Variants of a minibinder against a Planococcaceae STAS/SEC14 domain-containing protein

The starting design, a 64-residue minibinder, laid its second and third helices across a largely hydrophobic face of the target, a STAS/SEC14 domain-containing protein from Planococcaceae. Nothing was measured at the bench; all structures and effects on binding were computational predictions.

Target sequence: MLSFIPSQDSTTIAFELNGTATKEDLLKLEQAIGEQFSDDQQFNAFAVMQKIEVPTIKALIEESKIDMKYGNQYNKLAVIGEKKLLETITKLSNVMPGVKARYFEIDEAEQAWNWIKNKQFE

Starting design: DPYDFGFDPAAVASAGKGAQMALFRFLLWIELYRQKNGGKFDDKLERYSRAFAKFFKEAVRKRQ

The predicted pose of the binder on its target:
């Protein structure tokens, strides 16, 4: 289930994902991105992820189509969630340095916002 | 390395940030699947990975 969160930054889409994103959730996210950001505007994501479940392959493919559609506009991803995400995000960031992703604990949301807002287009 | 699904890093990089993010998301879910499955790479994970890899390689090729 995807729910939108008030964003502290006009260049950042903020949401919470609880469990698995449905097709309807992904359509809502895509619609929000298209409504909030122009085609040549870069944006960030602030994603709170709780009770994480692996998506179906069909859902993953749909998520990937969204990534590829908006990919040149993508900048930073802050992932806020359970401790088990730390090792995975760190490991993947080491092998894909072009992806600006960073993990934060549930109680570190302010640090995540500070990271997103700091020098994000310099 | 469990992240070796035969992707060409140069092709992924030249296809842009979107392709890199999609690959990042895929590898994130593969690793989380393995963590929930006691670190094992079973038939379900193999079918899952193969299906995505087929889609992704074609999508990357089309964007070049």
């Amino acid at each position: 289930m995807l729910s939108f969160i008030p964003s502290q930054d006009s260049t950042t889409i903020a949401f919470e994902l609880n469990g698995t994103a449905t097709k309807e959730d992904l359509l809502k996210l895509e619609q929000a991105i298209g409504e909030q950001f122009s085609d040549d505007q870069q944006f960030n994501a602030f994603a709170v992820m709780q009770k994480i479940e692996v998506p179906t392959i069909k859902a993953l493919i749909e998520e990937s189509k969204i990534d590829m559609k908006y990919g040149n506009q993508y900048n930073k991803l802050a992932v806020i969630g359970e401790k088990k995400l730390l090792e995975t995000i760190t490991k993947l960031s080491n092998v894909m340095p072009g992806v600006k992703a960073r993990y934060f604990e549930i109680d570190e949301a302010e640090q995540a916002w500070n990271w997103i807002k700091n020098k994000q287009f310099e | 390395d469990p992240y070796d699904f035969g992707f060409d890093p140069a092709a992924v990089a030249s296809a842009g940030k979107g392709a890199q993010m999609a690959l990042f998301r895929f590898l994130l879910w593969i690793e989380l699947y393995r963590q929930k499955n006691g670190g094992k790479f079973d038939d379900k994970l193999e079918r899952y990975s193969r299906a995505f890899a087929k889609f992704f390689k074609e999508a990357v090729r089309k964007r070049q």

From binder helix 2, Phe24 lay among target residues including Ile89, Leu92 and Met96, Trp29 reached the loop around target Pro55, and Arg25 formed salt bridges with target Glu63 and Asp67. Helix 3 followed the target from Val54 to Met68. Each mutant was made from, and compared with, the best design up to that point, termed the parent sequence.

Mutant 1. Methionine 21 in helix 2, which lay against target Asp67 and Tyr74, was changed to glycine. Predicted binding was essentially unchanged, and the parent sequence was kept. Gly21 only grazed Asp67, suggesting that the methionine contacts had contributed little on balance.

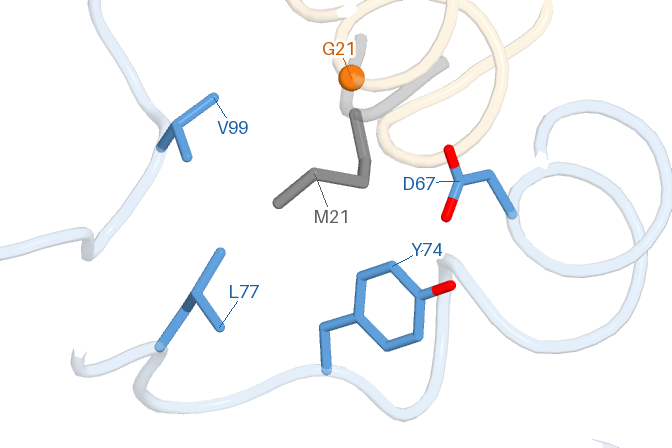
Methionine 21 to glycine, with the old side chain in gray, the new residue in orange, and target Asp67, Tyr74, Leu77 and Val99 in blue. In every panel, a dashed line is a polar contact in that particular model; only those that persist from model to model count as bonds in the text.

Mutant 2. Glutamine 20 in helix 2, in marginal contact with target Met96, Gly98 and Val99, was changed to methionine. The mutant ranked higher and became the parent sequence. Met20 settled against Met96, and binder Leu28 gained contacts with target Leu85, Ile89 and Leu92, although a few others were lost. A flexible nonpolar side chain probably suited this hydrophobic loop better than an amide.

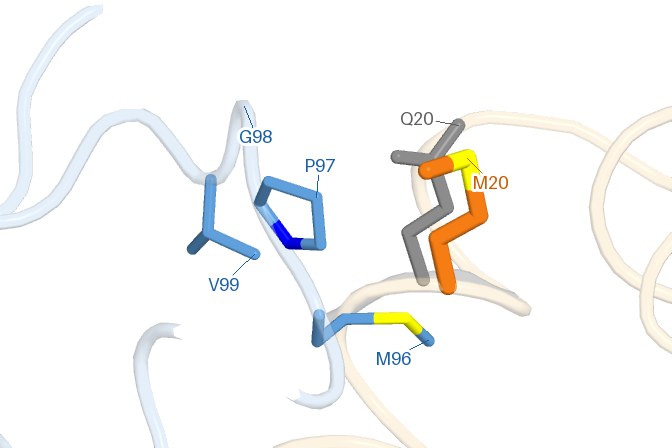
Glutamine 20 to methionine, beside target Met96, Pro97, Gly98 and Val99.

Mutant 3. Alanine 59 in helix 3, which touched target Met68, was changed to aspartate. Predicted binding was weaker. Asp59 still met Met68, so the likely cost was a carboxylate partly stripped of water beside a nonpolar side chain.

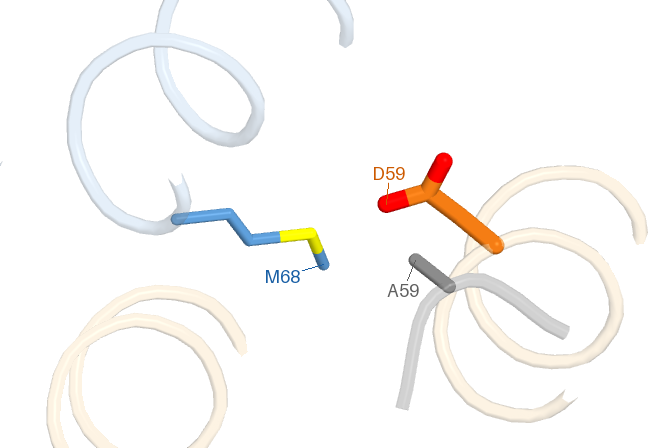
Alanine 59 to aspartate, with target Met68.

Mutant 4. Phenylalanine 55 in helix 3, whose ring covered target Ile61, Ser64 and Lys65, was changed to glycine. The change was predicted to destabilize the complex severely. Gly55 made no lasting contact with the target. Losing the ring presumably uncovered this patch, and glycine may also have loosened the binder helix.

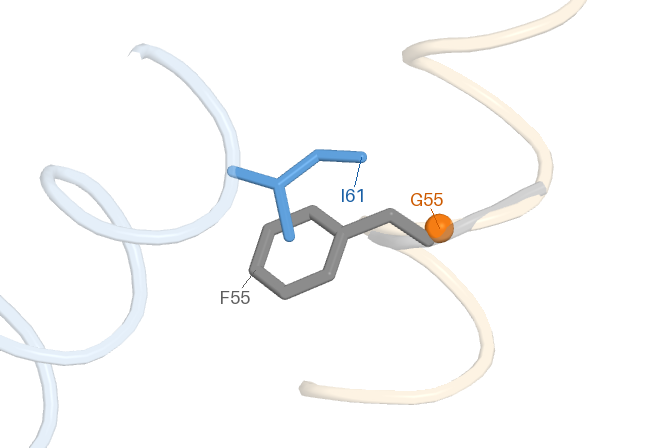
Phenylalanine 55 to glycine near target Ile61, with the old binder superimposed on the new pose.

Mutant 5. Tyrosine 48 in helix 3 was changed to isoleucine. The tyrosine had spanned target Val54, Pro55, Thr56, Ile57 and Leu60 and hydrogen-bonded to the Pro55 backbone. This mutant ranked lower. Ile48 merely brushed Ile57 and Leu60; the shorter, branched side chain apparently replaced neither the ring's reach nor its polar group.

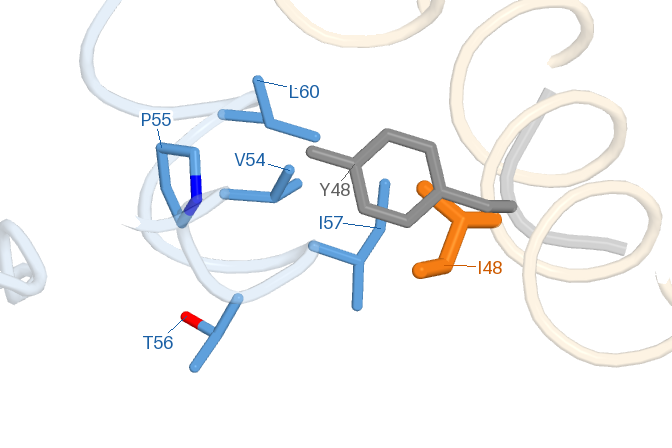
Tyrosine 48 to isoleucine, with target Val54 to Ile57 and Leu60.

Mutant 6. Alanine 22 in helix 2, which sat against target Ser64, was changed to glycine. Weaker binding was predicted. Gly22 lost Ser64 and only skimmed target Asp67. The methyl group probably filled a small space while also favoring the helical conformation.

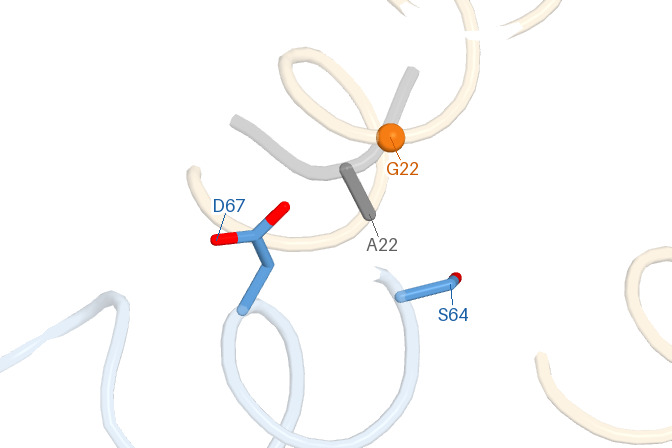
Alanine 22 to glycine, near target Ser64 and Asp67.

Mutant 7. Two changes were combined: tyrosine 48 to aspartate and phenylalanine 55 to tryptophan. The tyrosine had covered the target's Pro55 region, and the phenylalanine target Ile61, Ser64 and Lys65. Predicted binding was stronger, and both changes entered the parent sequence. Asp48 touched only target Ile57, Trp55 kept the phenylalanine's partners, and binder Trp29 now hydrogen-bonded to the Pro55 backbone, as the tyrosine had. That substitute bond and the larger ring at position 55 may have helped, but neither change was tested alone.

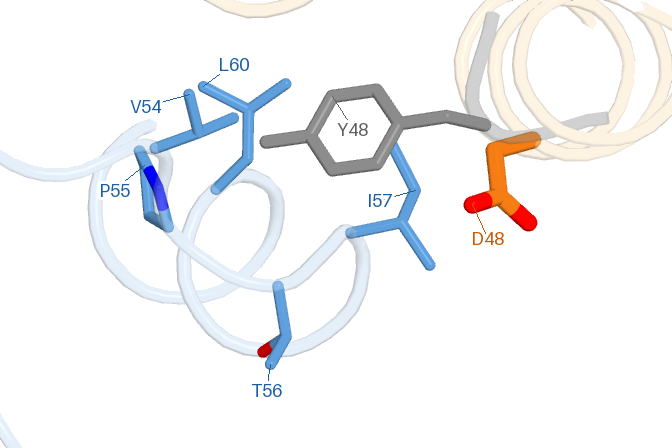
Tyrosine 48 to aspartate, with target Val54 to Ile57 and Leu60.

Mutant 8. Alanine 51 in helix 3, which had no persistent target contact in the parent sequence, was changed to glutamate. The ranking stayed about level, and the change was not kept. Glu51 formed a salt bridge with target Lys58, but exposed ion pairs often barely repay the loss of hydration and mobility, as may have happened here.

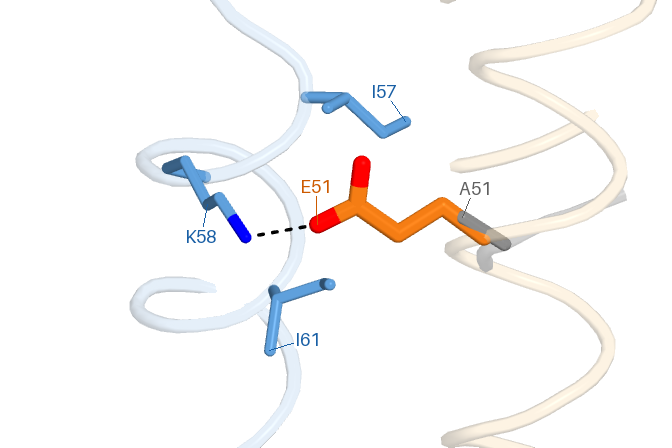
Alanine 51 to glutamate, beside target Ile57, Lys58 and Ile61.

Mutant 9. Phenylalanine 24 in helix 2, nestled among target Ile89, Leu92 and Met96, was changed to tyrosine. This was predicted to destabilize the complex. Tyr24 kept Leu92 and Met96 but exchanged Ile89 for target Val95, suggesting that the ring shifted because its hydroxyl was poorly accommodated in the nonpolar pocket.

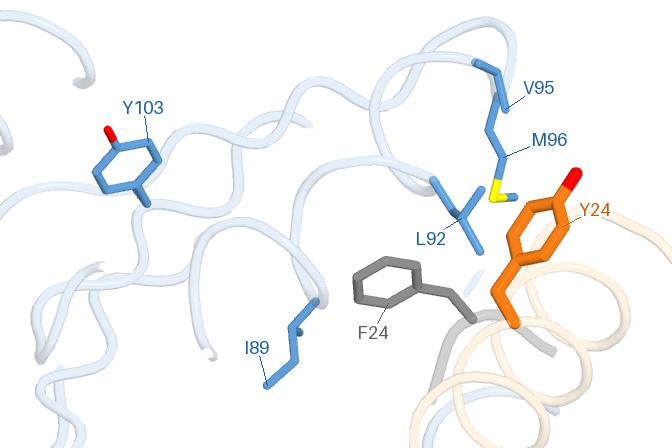
Phenylalanine 24 to tyrosine, among target Ile89, Leu92, Val95, Met96 and Tyr103.

Mutant 10. Glycine 18 in helix 2, which lightly touched target Asp67, Met68 and Gly71, was changed to isoleucine. The mutant ranked far lower. Ile18 pressed against target Met68, Gly71 and Asn72, while binder Ala19 lost Met68 and binder Ala22 and Phe52 lost target Ser64. The added bulk probably wedged the helices apart.

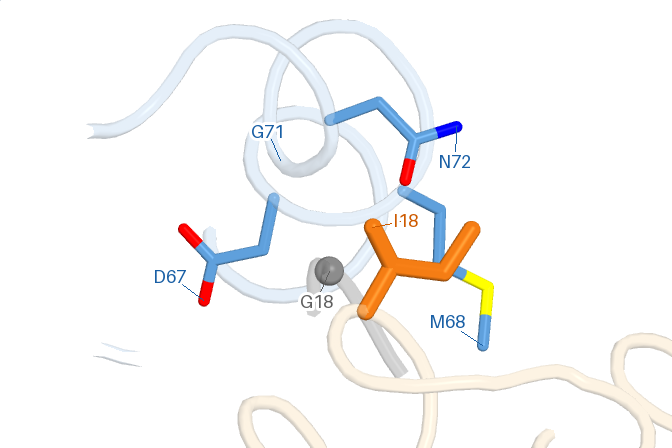
Glycine 18 to isoleucine, facing target Asp67, Met68, Gly71 and Asn72.

Mutant 11. In helix 2, arginine 25 was changed to lysine and phenylalanine 26 to tryptophan. The arginine had touched target Leu60 and paired with target Glu63 and Asp67; the phenylalanine had scarcely reached Leu60. Predicted binding was similar, so the parent sequence stood. Lys25 preserved both salt bridges, and Trp26 took over the Leu60 contact. Positive charge seemed the relevant feature at position 25, although offsetting effects could not be excluded.

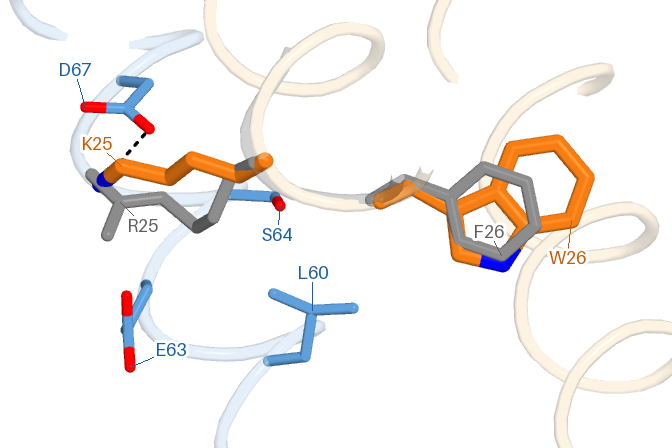
Arginine 25 to lysine and phenylalanine 26 to tryptophan, with target Leu60, Glu63, Ser64 and Asp67.

Mutant 12. Glycine 18, just within reach of target Asp67, Met68 and Gly71, was changed to methionine. Much weaker binding was predicted. Met18 contacted target Met68, Gly71 and Asn72, and its backbone hydrogen-bonded to Asn72, but binder Ala19, Leu28 and Phe52 lost contacts. Because a flexible chain fared poorly too, size rather than branching was the likely problem.

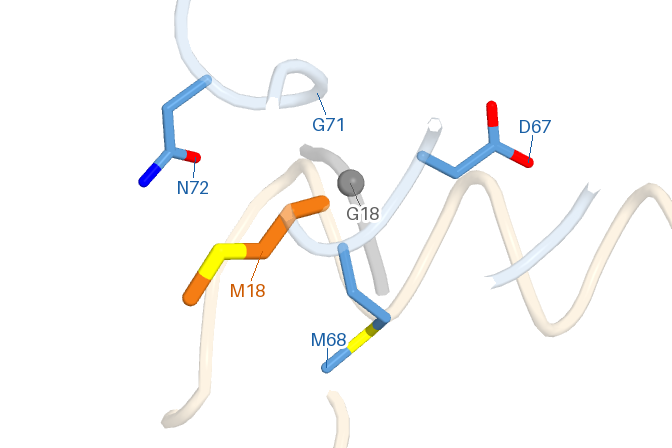
Glycine 18 to methionine, facing target Asp67, Met68, Gly71 and Asn72.

Mutant 13. In helix 3, aspartate 48, which touched target Ile57, was changed to glutamate, and alanine 53, which had no stable target partner, to valine. The mutant ranked alongside the parent sequence and was not carried forward. Glu48 retained Ile57 and Val53 stayed off the interface, consistent with two conservative changes.

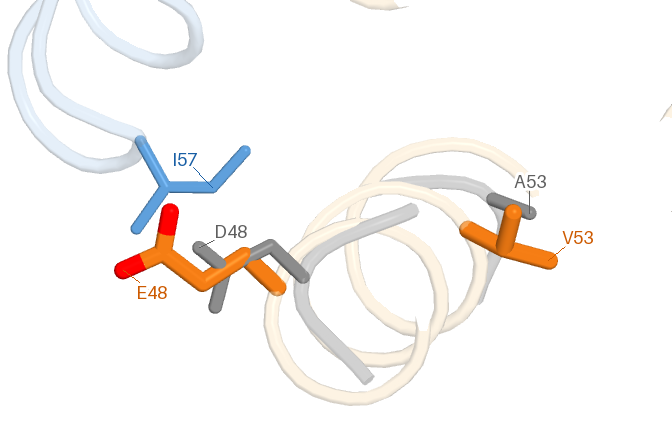
Aspartate 48 to glutamate and alanine 53 to valine, with target Ile57.

Mutant 14. Aspartate 48, resting on target Ile57, was changed to valine. Predicted binding was far weaker. Val48 still touched Ile57, but binder Trp29 no longer did. Valine, like isoleucine, is nonpolar and branches close to the backbone, and it may have disturbed the helix or the seating of Trp29.

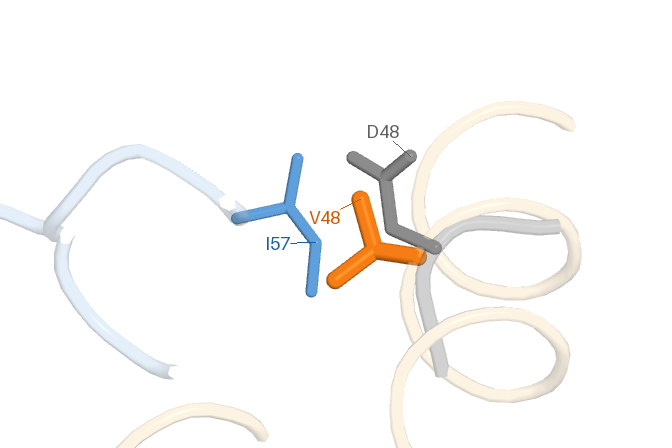
Aspartate 48 to valine, beside target Ile57.

Mutant 15. Glutamine 35 in helix 2, hydrogen-bonded to target Thr88, was changed to aspartate, and aspartate 48, next to target Ile57, to phenylalanine. Together the changes were predicted to destabilize the complex greatly. Asp35 lost touch with the target. Phe48 spread over target Val54, Thr56, Ile57 and Leu60, while binder Trp29 moved toward target Ile52 and Glu53, losing Ile57 and its bond to target Pro55. Either lost hydrogen bond could have contributed; the two effects were not separated.

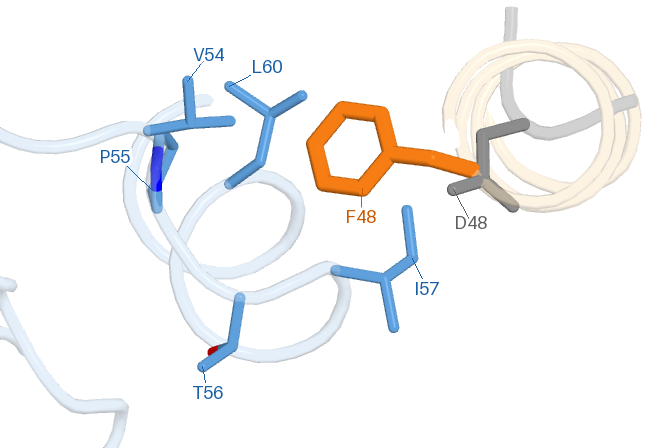
Aspartate 48 to phenylalanine, with target Val54 to Ile57 and Leu60.

Mutant 16. Lysine 36 in helix 2, which leaned on target Val54, was changed to phenylalanine. The result ranked lower. Phe36 reached target Ile52, Val54 and Lys84, while binder Leu28 lost target Ile89. With contacts mostly gained, the structure offered no clear explanation.

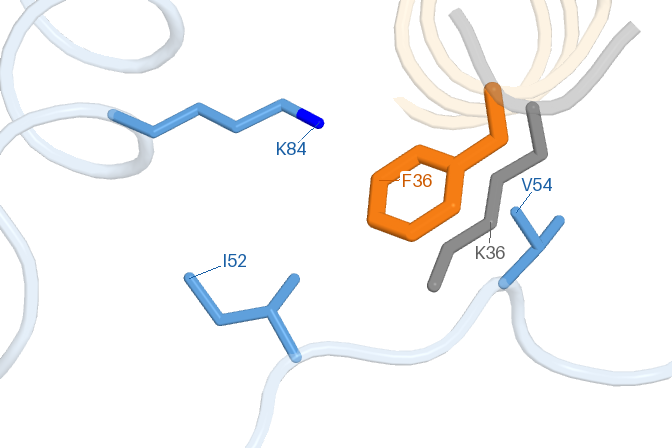
Lysine 36 to phenylalanine, near target Ile52, Val54 and Lys84.

Mutant 17. Leucine 32 in helix 2, loosely bordered by target Ile52, Val54, Leu85 and Thr88, was changed to phenylalanine. Binding was predicted to weaken. Phe32 made firmer contact with Leu85 and Thr88, but binder Phe24 lost target Ile89. The rigid ring may have nudged helix 2 out of position.

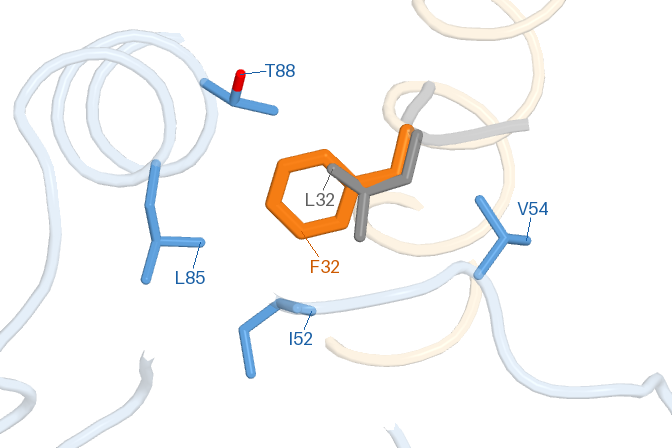
Leucine 32 to phenylalanine, among target Ile52, Val54, Leu85 and Thr88.

Mutant 18. Leucine 27 in helix 2, which contacted target Leu92, was changed to lysine. The change was predicted to stabilize the complex and was kept. Lys27 retained Leu92, now also touched by binder Tyr3, while binder Glu31 and Phe52 lost some contacts. Lysine may have offered its aliphatic stem to Leu92 and its charge to water, though the contacts alone did not explain the gain.

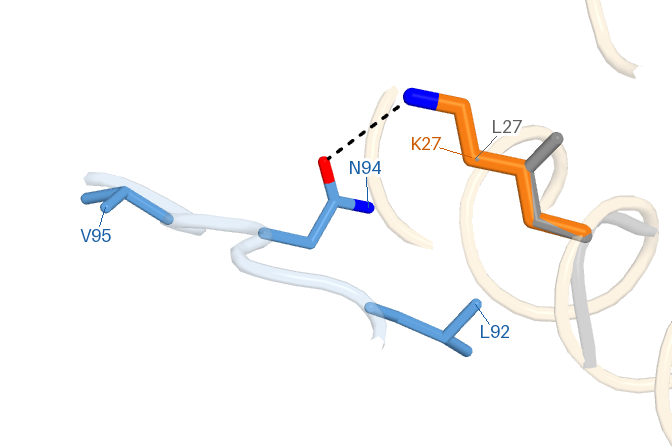
Leucine 27 to lysine, beside target Leu92, Asn94 and Val95.

Mutant 18 was the best of the series, ranking far above the starting design with a confidently predicted interface. It carried glutamine 20 to methionine, leucine 27 to lysine, tyrosine 48 to aspartate and phenylalanine 55 to tryptophan.

Final design: DPYDFGFDPAAVASAGKGAMMALFRFKLWIELYRQKNGGKFDDKLERDSRAFAKWFKEAVRKRQ

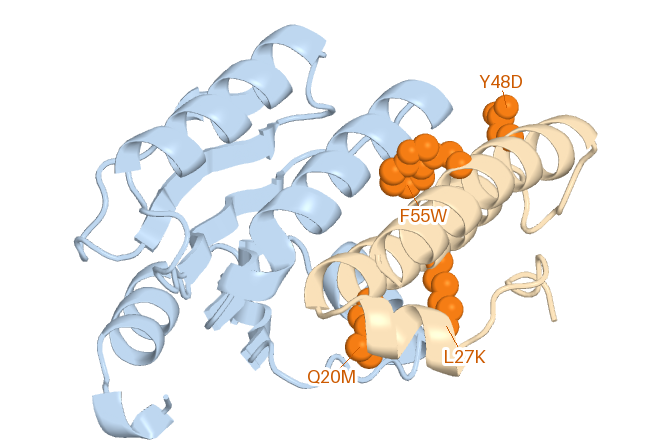
The final complex, with the target in pale blue, the binder in pale orange and side chains that differ from the start as orange spheres.

Overall, the predictions favored a binder with aromatic anchors: Phe24 in the target's Ile89, Leu92 and Met96 pocket, and a large ring at position 55 over target Ile61, Ser64 and Lys65. Binder Trp29, hydrogen-bonded to target Pro55, appeared to be another, although it was never varied. Around these, the preferred binder had methionine at 20 beside the target's Met96 loop, lysine at 27, and a positive charge at 25 facing target Glu63 and Asp67. Alongside Trp55, an acidic residue suited position 48. Close approaches called for small residues, with glycine at 18 and alanine at 22 and 59.

The predictions most strongly disfavored bulk at binder position 18, glycine at 55, valine at 48, and phenylalanine at 48 combined with aspartate at 35. They also disfavored glycine at 22, a ring hydroxyl at 24, phenylalanine at 32 or 36, isoleucine in place of tyrosine at 48, and aspartate at 59. Extra contacts at one position often brought no predicted benefit when established contacts elsewhere were lost.